Interviewer: The target is an HPt domain-containing protein from a hydrothermal vent metagenome: MPESNAIDSNTIASLKEIMGDAFSMLINTFTDDTGKLIHSLTELQQQNDLDVFTRNAHSIKSSSANVGALQLSAIAAVLEARGKNGDISNTSALIEKLSTEFSHACDELNALN

The starting design is a 68-residue minibinder: MSEKKIKKIVKFLFDNYKLYLKNGFSKDDSKDILPDVLKMYLIILGEYSEELVDEIFNKLLEKIKENE

Modelled complex:
Amino acid sequence: MPESNAIDSNTIASLKEIMGDAFSMLINTFTDDTGKLIHSLTELQQQNDLDVFTRNAHSIKSSSANVGALQLSAIAAVLEARGKNGDISNTSALIEKLSTEFSHACDELNALN
Amino acid sequence: MSEKKIKKIVKFLFDNYKLYLKNGFSKDDSKDILPDVLKMYLIILGEYSEELVDEIFNKLLEKIKENE
Repeated sequence: MPESNAIDSNTIASLKEIMGDAFSMLINTFTDDTGKLIHSLTELQQQNDLDVFTRNAHSIKSSSANVGALQLSAIAAVLEARGKNGDISNTSALIEKLSTEFSHACDELNALN
Repeated sequence: MSEKKIKKIVKFLFDNYKLYLKNGFSKDDSKDILPDVLKMYLIILGEYSEELVDEIFNKLLEKIKENE
């Protein structure tokens, strides 16, 4: 069975305390917006759109860290670095890993919501 | 926003800073992430202002310096 530590539980506990009734909005915003950014990466890679690929990877990095999804954030950081270095042609496996980790993070966030 | 709530947010951001470092993020990446995180929280809470962001981030930077 996979390890179930996609989300830092202390981060979520603190977010619930700070956000109160707005906690569900925060989680839904993450799920919706980050999911769209991740799904954009395959097309951006195929188009070799370095600028938008890099900006979207950066946004995924920040939003993932925001909810304590630090493994997801770390994969996004690698993708951001690839975009900054001008070489995104060999990122398909990383994008697939990012998508898988995003699914694990969302499952854990829904269980904690 | 109350001073009590500001202190909670500063502590939370500082805890996140330490968590990012523990998980292999550089100081530069960690400091790059935290303003984005703060802005998102304040917007969702309906409390966003540039003055409040500056106040909270300055307190965070002081706390980071105290622990270096």

Where do they meet?

Designer: Two binder helices and their connecting loop cover a mostly helical site. The target offers a hydrophobic patch around L15, I18, M19 and L26, a polar stretch including K61, S62 and N66, and a surface around L70 and A74. Nothing here is measured; every structure and binding effect is a model's prediction.

Interviewer: Each step edits the best binder so far, the parent sequence. Does D29E raise, lower or preserve binding?

Designer: It raises predicted binding and is kept. Both acids, on binder helix 2, form a salt bridge with target K61. Glutamate's extra reach may suit that pairing, despite the target's nearby E80.

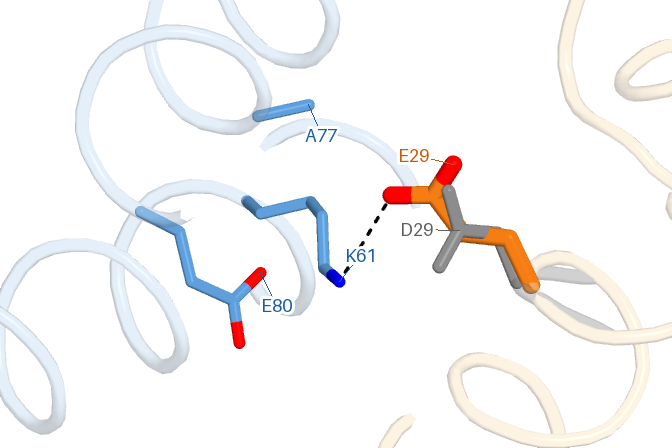
D29E, with the old side chain gray, the new one orange, and target K61, A77 and E80 blue. In every panel, a dashed line is a polar contact in that particular model; the discussion ignores those that don't recur across predictions.

Interviewer: What is the expected outcome of N23M?

Designer: Likely impaired binding, so N23 stays. Either side chain on helix 1 rests against target L70, and the contacts don't explain the loss.

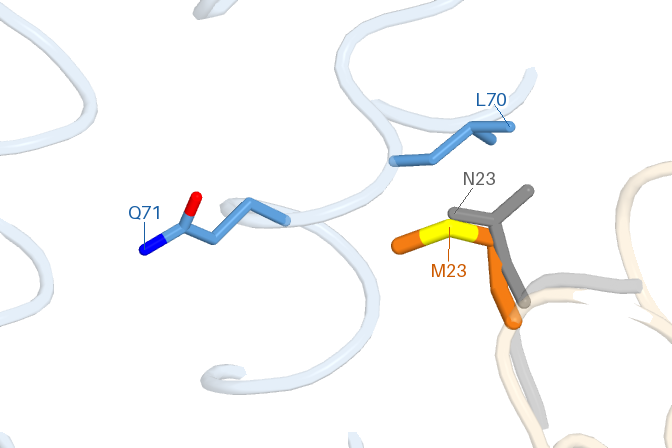
N23M beside target L70 and Q71.

Interviewer: Does M40F gain or lose affinity?

Designer: Neither, by prediction. On helix 2, phenylalanine keeps methionine's contacts with target L26 and N66 and adds T29, without evident benefit. M40 stays.

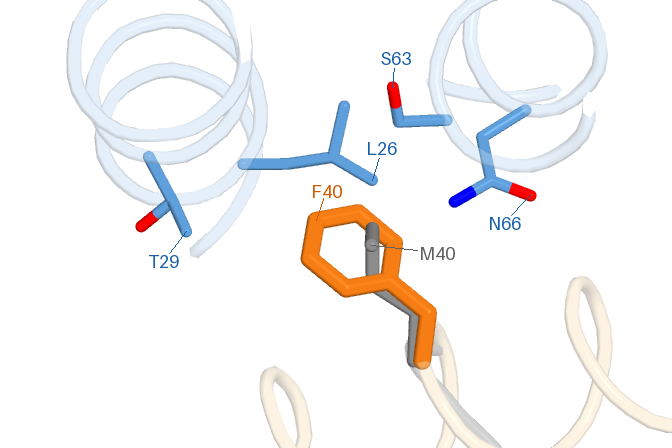
M40F with target L26, T29, S63 and N66.

Interviewer: Does I44V strengthen, weaken or preserve binding?

Designer: It roughly preserves modelled binding. The smaller valine on helix 2 still meets target M19, M25 and L26, and also A22. The patch seems to accept either branched side chain, and the parent sequence stands.

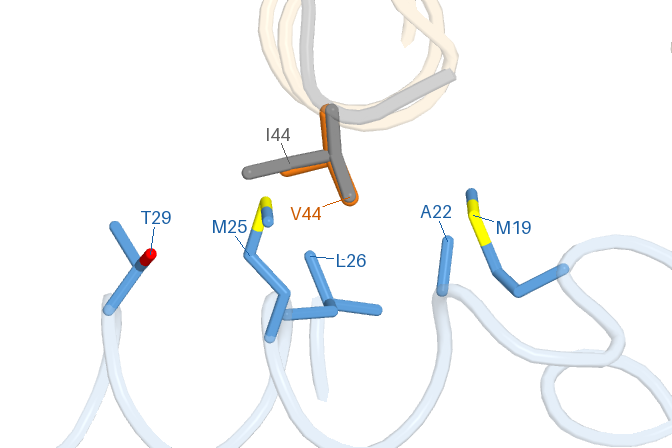
I44V among target M19, A22, M25 and L26.

Interviewer: How should E29F compare with the parent sequence?

Designer: Likely much worse, so E29 stays. The ring lies against target K61 and A77 but cannot form the salt bridge, suggesting that charge pairing matters more here than added packing.

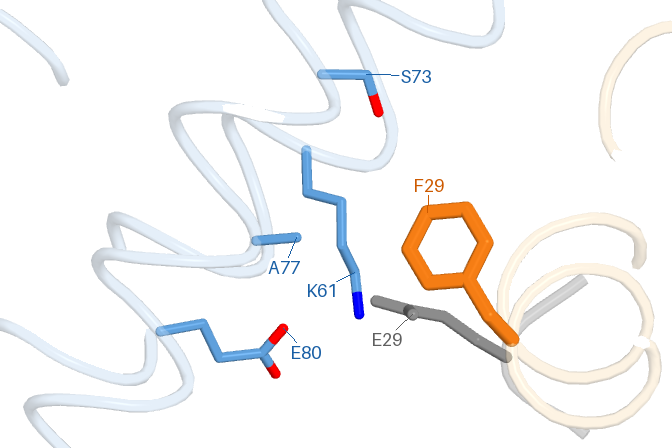
E29F near target K61, A77 and E80.

Interviewer: Is affinity gained or lost with I44F?

Designer: Gained, in the model, and F44 joins E29 in the parent sequence. The ring keeps target M19, M25 and L26 and reaches T29, plausibly filling this largely hydrophobic patch better than isoleucine or valine.

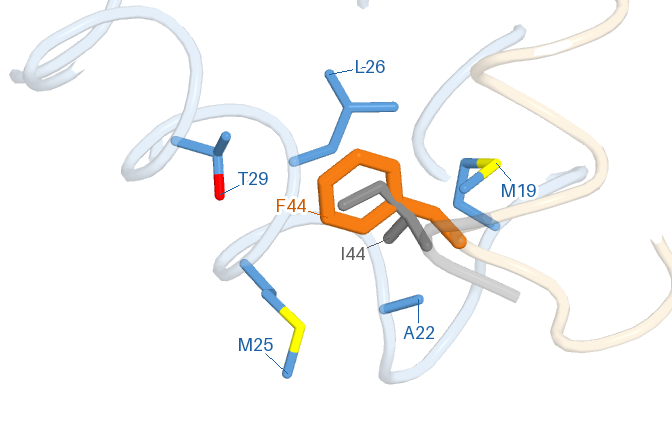
I44F among target M19, M25, L26 and T29.

Interviewer: What does F25D do to binding?

Designer: It sharply lowers predicted binding and is dropped. The binder's loop phenylalanine covers target S73 and A74, whereas aspartate finds no lasting partner. Hydrogen bonds to target S62 and N66 also vanish, so the ring may help seat the binder.

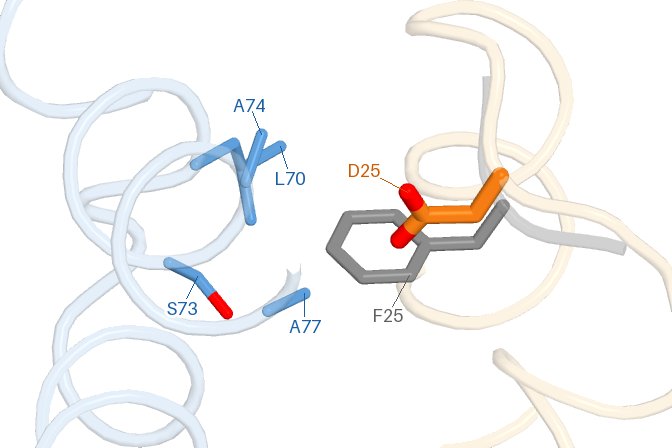
F25D near target L70, S73 and A74.

Interviewer: What is the forecast for Y20Q?

Designer: Likely severely impaired binding, so Y20 stays. Tyrosine on helix 1 lies against target A65 and L70, which glutamine only grazes. Binder D36 also loses its hydrogen bonds to target H58 and S62. A flexible amide seems a poor substitute for the broad ring.

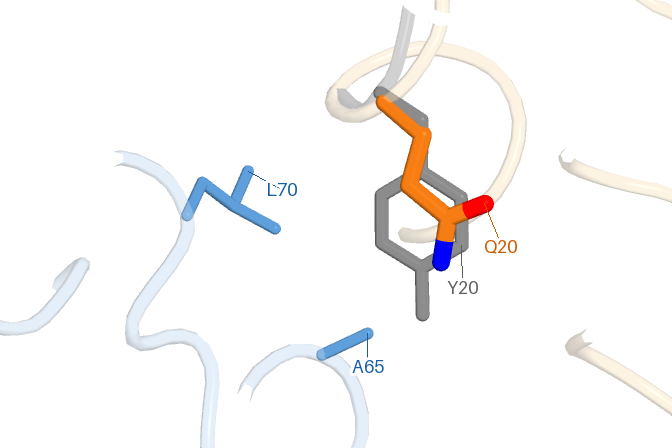
Y20Q beside target A65 and L70.

Interviewer: Does D32Q gain or lose affinity?

Designer: Neither; computed affinity is about level, and D32 stays. This helix 2 aspartate pairs with target K61 in the starting design, but now only brushes it and H58. Glutamine loses that touch, apparently giving up little.

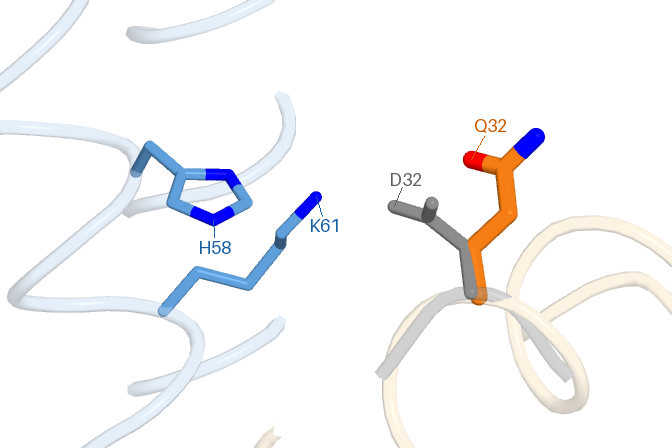
D32Q near target H58 and K61.

Interviewer: Does K5E raise, lower or preserve binding?

Designer: It is predicted to preserve it. Lysine on helix 1 only skims target I18, and glutamate makes no stable contact, which may be why reversing the charge is tolerated. K5 stays.

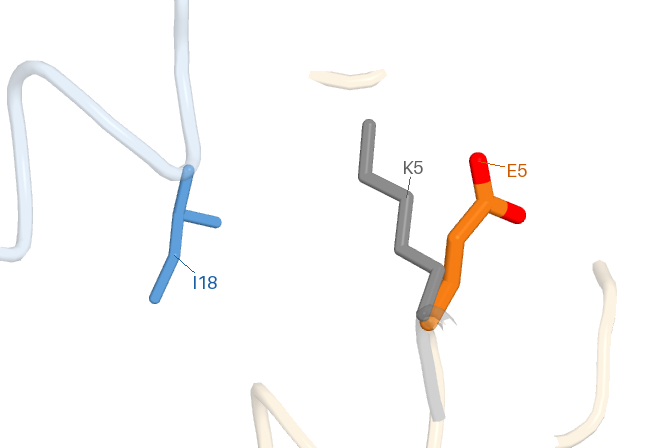
K5E near target I18.

Interviewer: What do you expect from N23A?

Designer: Likely weaker binding, so it is dropped. Alanine still meets target L70, though binder D36 stops resting against target S62. With methionine also worse, asparagine may suit the end of this helix, but the contacts don't establish that.

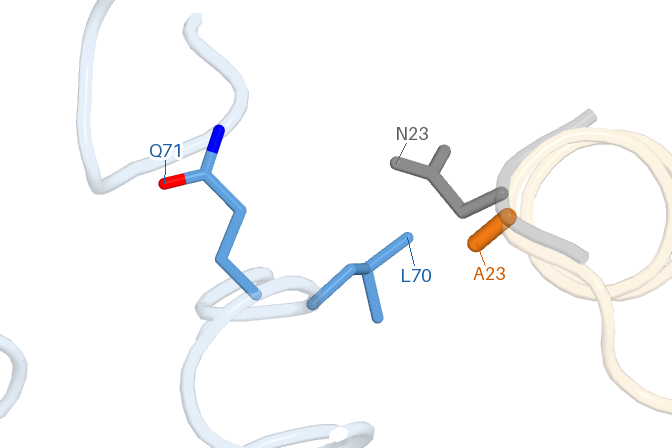
N23A beside target L70 and Q71.

Interviewer: Does affinity rise or fall with I33L?

Designer: Neither, as modelled. On helix 2, isoleucine touches target K61, and leucine adds S62 and A65. Hydrogen bonds from binder D36 and Y41 disappear, perhaps cancelling the gain. I33 stays.

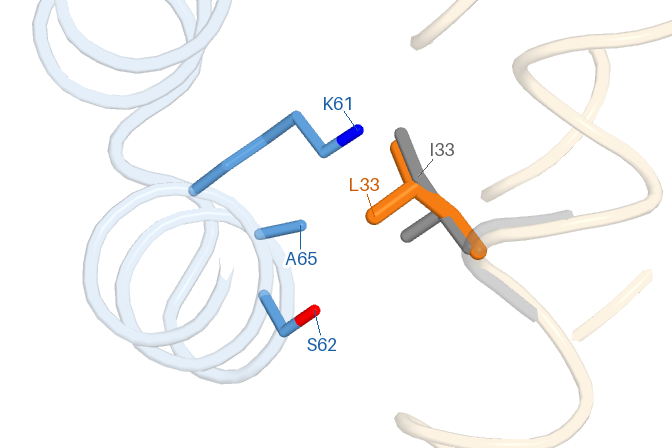
I33L with target K61, S62 and A65.

Interviewer: How does F44W affect binding?

Designer: It lowers predicted binding, so F44 stays. Tryptophan keeps target M19, L26 and T29 but loses M25. Its double ring may be too bulky to settle as phenylalanine does.

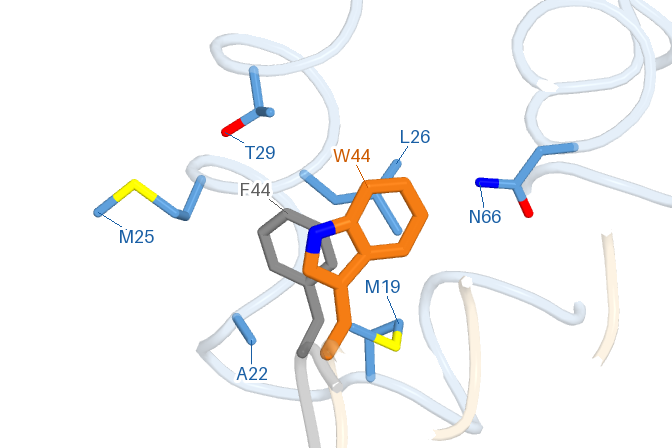
F44W among target M19, M25, L26 and T29.

Interviewer: What is the outlook for I9Y?

Designer: Likely worse than the parent sequence, which keeps I9. Tyrosine on helix 1 turns a glancing contact with target I18 into a fuller one, while binder L45 loses its own contact there. The ring may crowd that spot.

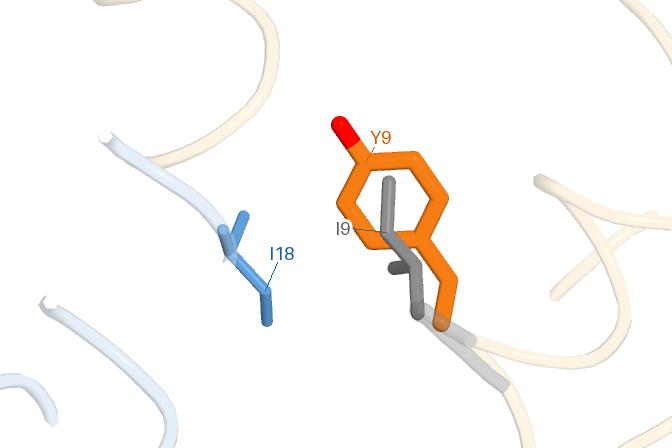
I9Y beside target I18.

Interviewer: Does F25K gain or lose affinity?

Designer: It loses a great deal of predicted affinity and is dropped. Lysine only grazes target K61, S73 and A74, where the ring sits against the latter two. Both charges fare badly here, pointing to lost ring packing as the shared cause.

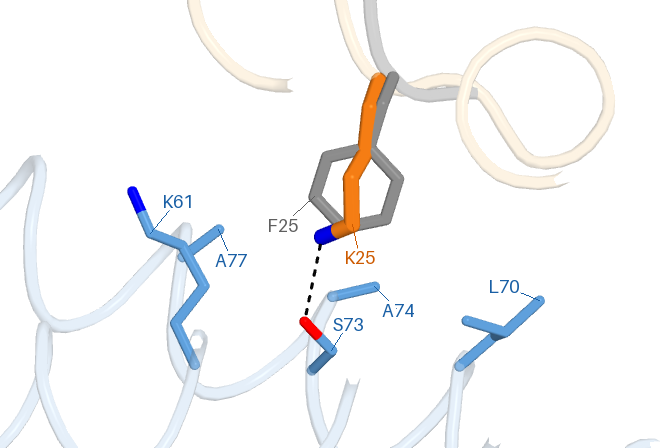
F25K near target K61, S73 and A74.

Interviewer: Does N16Y strengthen, weaken or preserve binding?

Designer: It roughly preserves computed binding, and N16 stays. Asparagine on helix 1 hardly reaches target T11. Tyrosine contacts target T11, G68 and L70 and hydrogen-bonds to the backbone of A65 and G68. However, binder Y20 loses target A65 and binder D36 loses hydrogen bonds, possibly offsetting this.

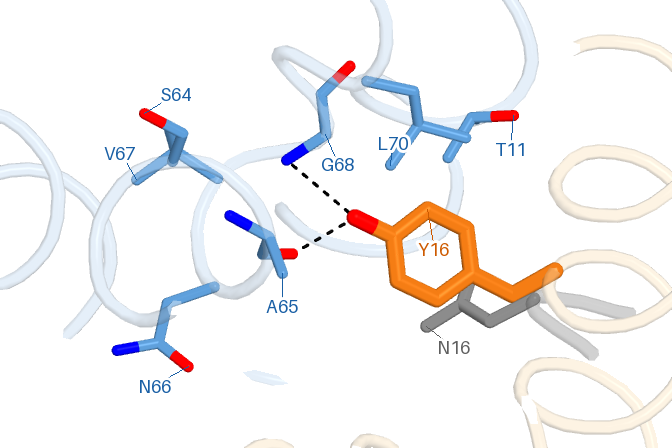
N16Y with target T11, A65, G68 and L70.

Interviewer: What is the expected outcome of Y41N?

Designer: Likely greatly improved binding, and it is kept. Tyrosine on helix 2 touches target L15, M19, L26 and N66, hydrogen-bonding to N66's side chain and backbone. Asparagine retains just the M19 contact and the side-chain bond. Meanwhile, binder K5 and I9 settle against target I18, and binder N16 hydrogen-bonds to target T11. Removing bulk may let helix 1 sit closer.

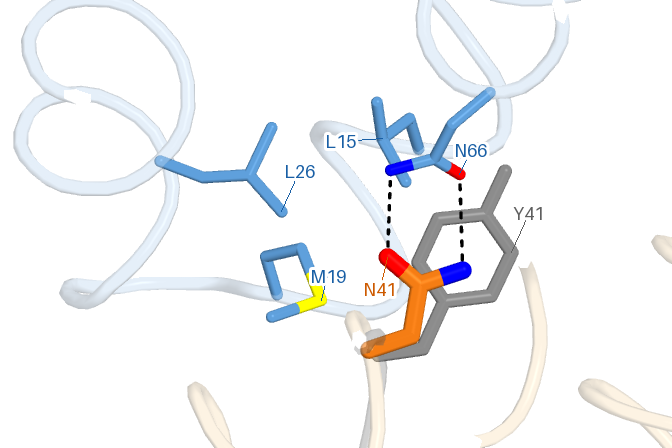
Y41N among target L15, M19, L26 and N66.

Interviewer: Which design comes out best overall?

Designer: D29E+I44F+Y41N, predicted to bind far better than the start, with a confidently modelled interface: MSEKKIKKIVKFLFDNYKLYLKNGFSKDESKDILPDVLKMNLIFLGEYSEELVDEIFNKLLEKIKENE

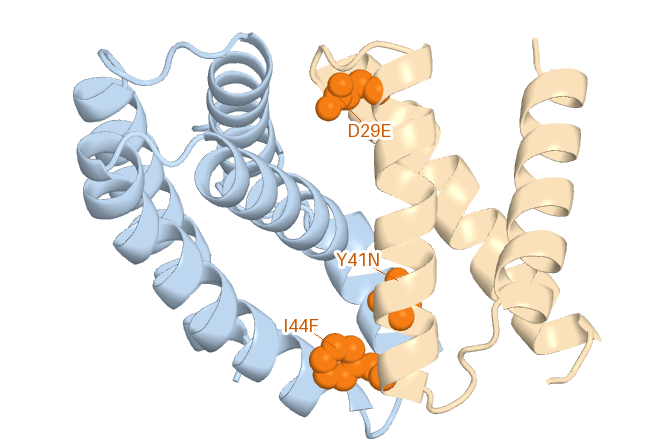
The final complex, with the target pale blue, the binder pale orange and the side chains of D29E+I44F+Y41N as orange spheres.

Interviewer: So what does this target want from a binder?

Designer: The predictions favor aromatic rings at binder positions 20 and 25, against target A65, L70, S73 and A74, and phenylalanine at 44, against target M25, L26 and T29. They favor glutamate at 29 to pair with target K61, a compact asparagine at 41 to hydrogen-bond with target N66, and asparagine at 23. Binder F12 covers target L15 and I18, and binder D36 bonds to target H58 and S62, though neither is tested by an edit.

They argue against a charge at binder position 25, glutamine at 20, trading the acid at 29 for a ring, tryptophan at 44, and tyrosine at 9 or 41. Extra contacts alone are a poor guide, so judge each side chain together with what happens across the rest of the interface.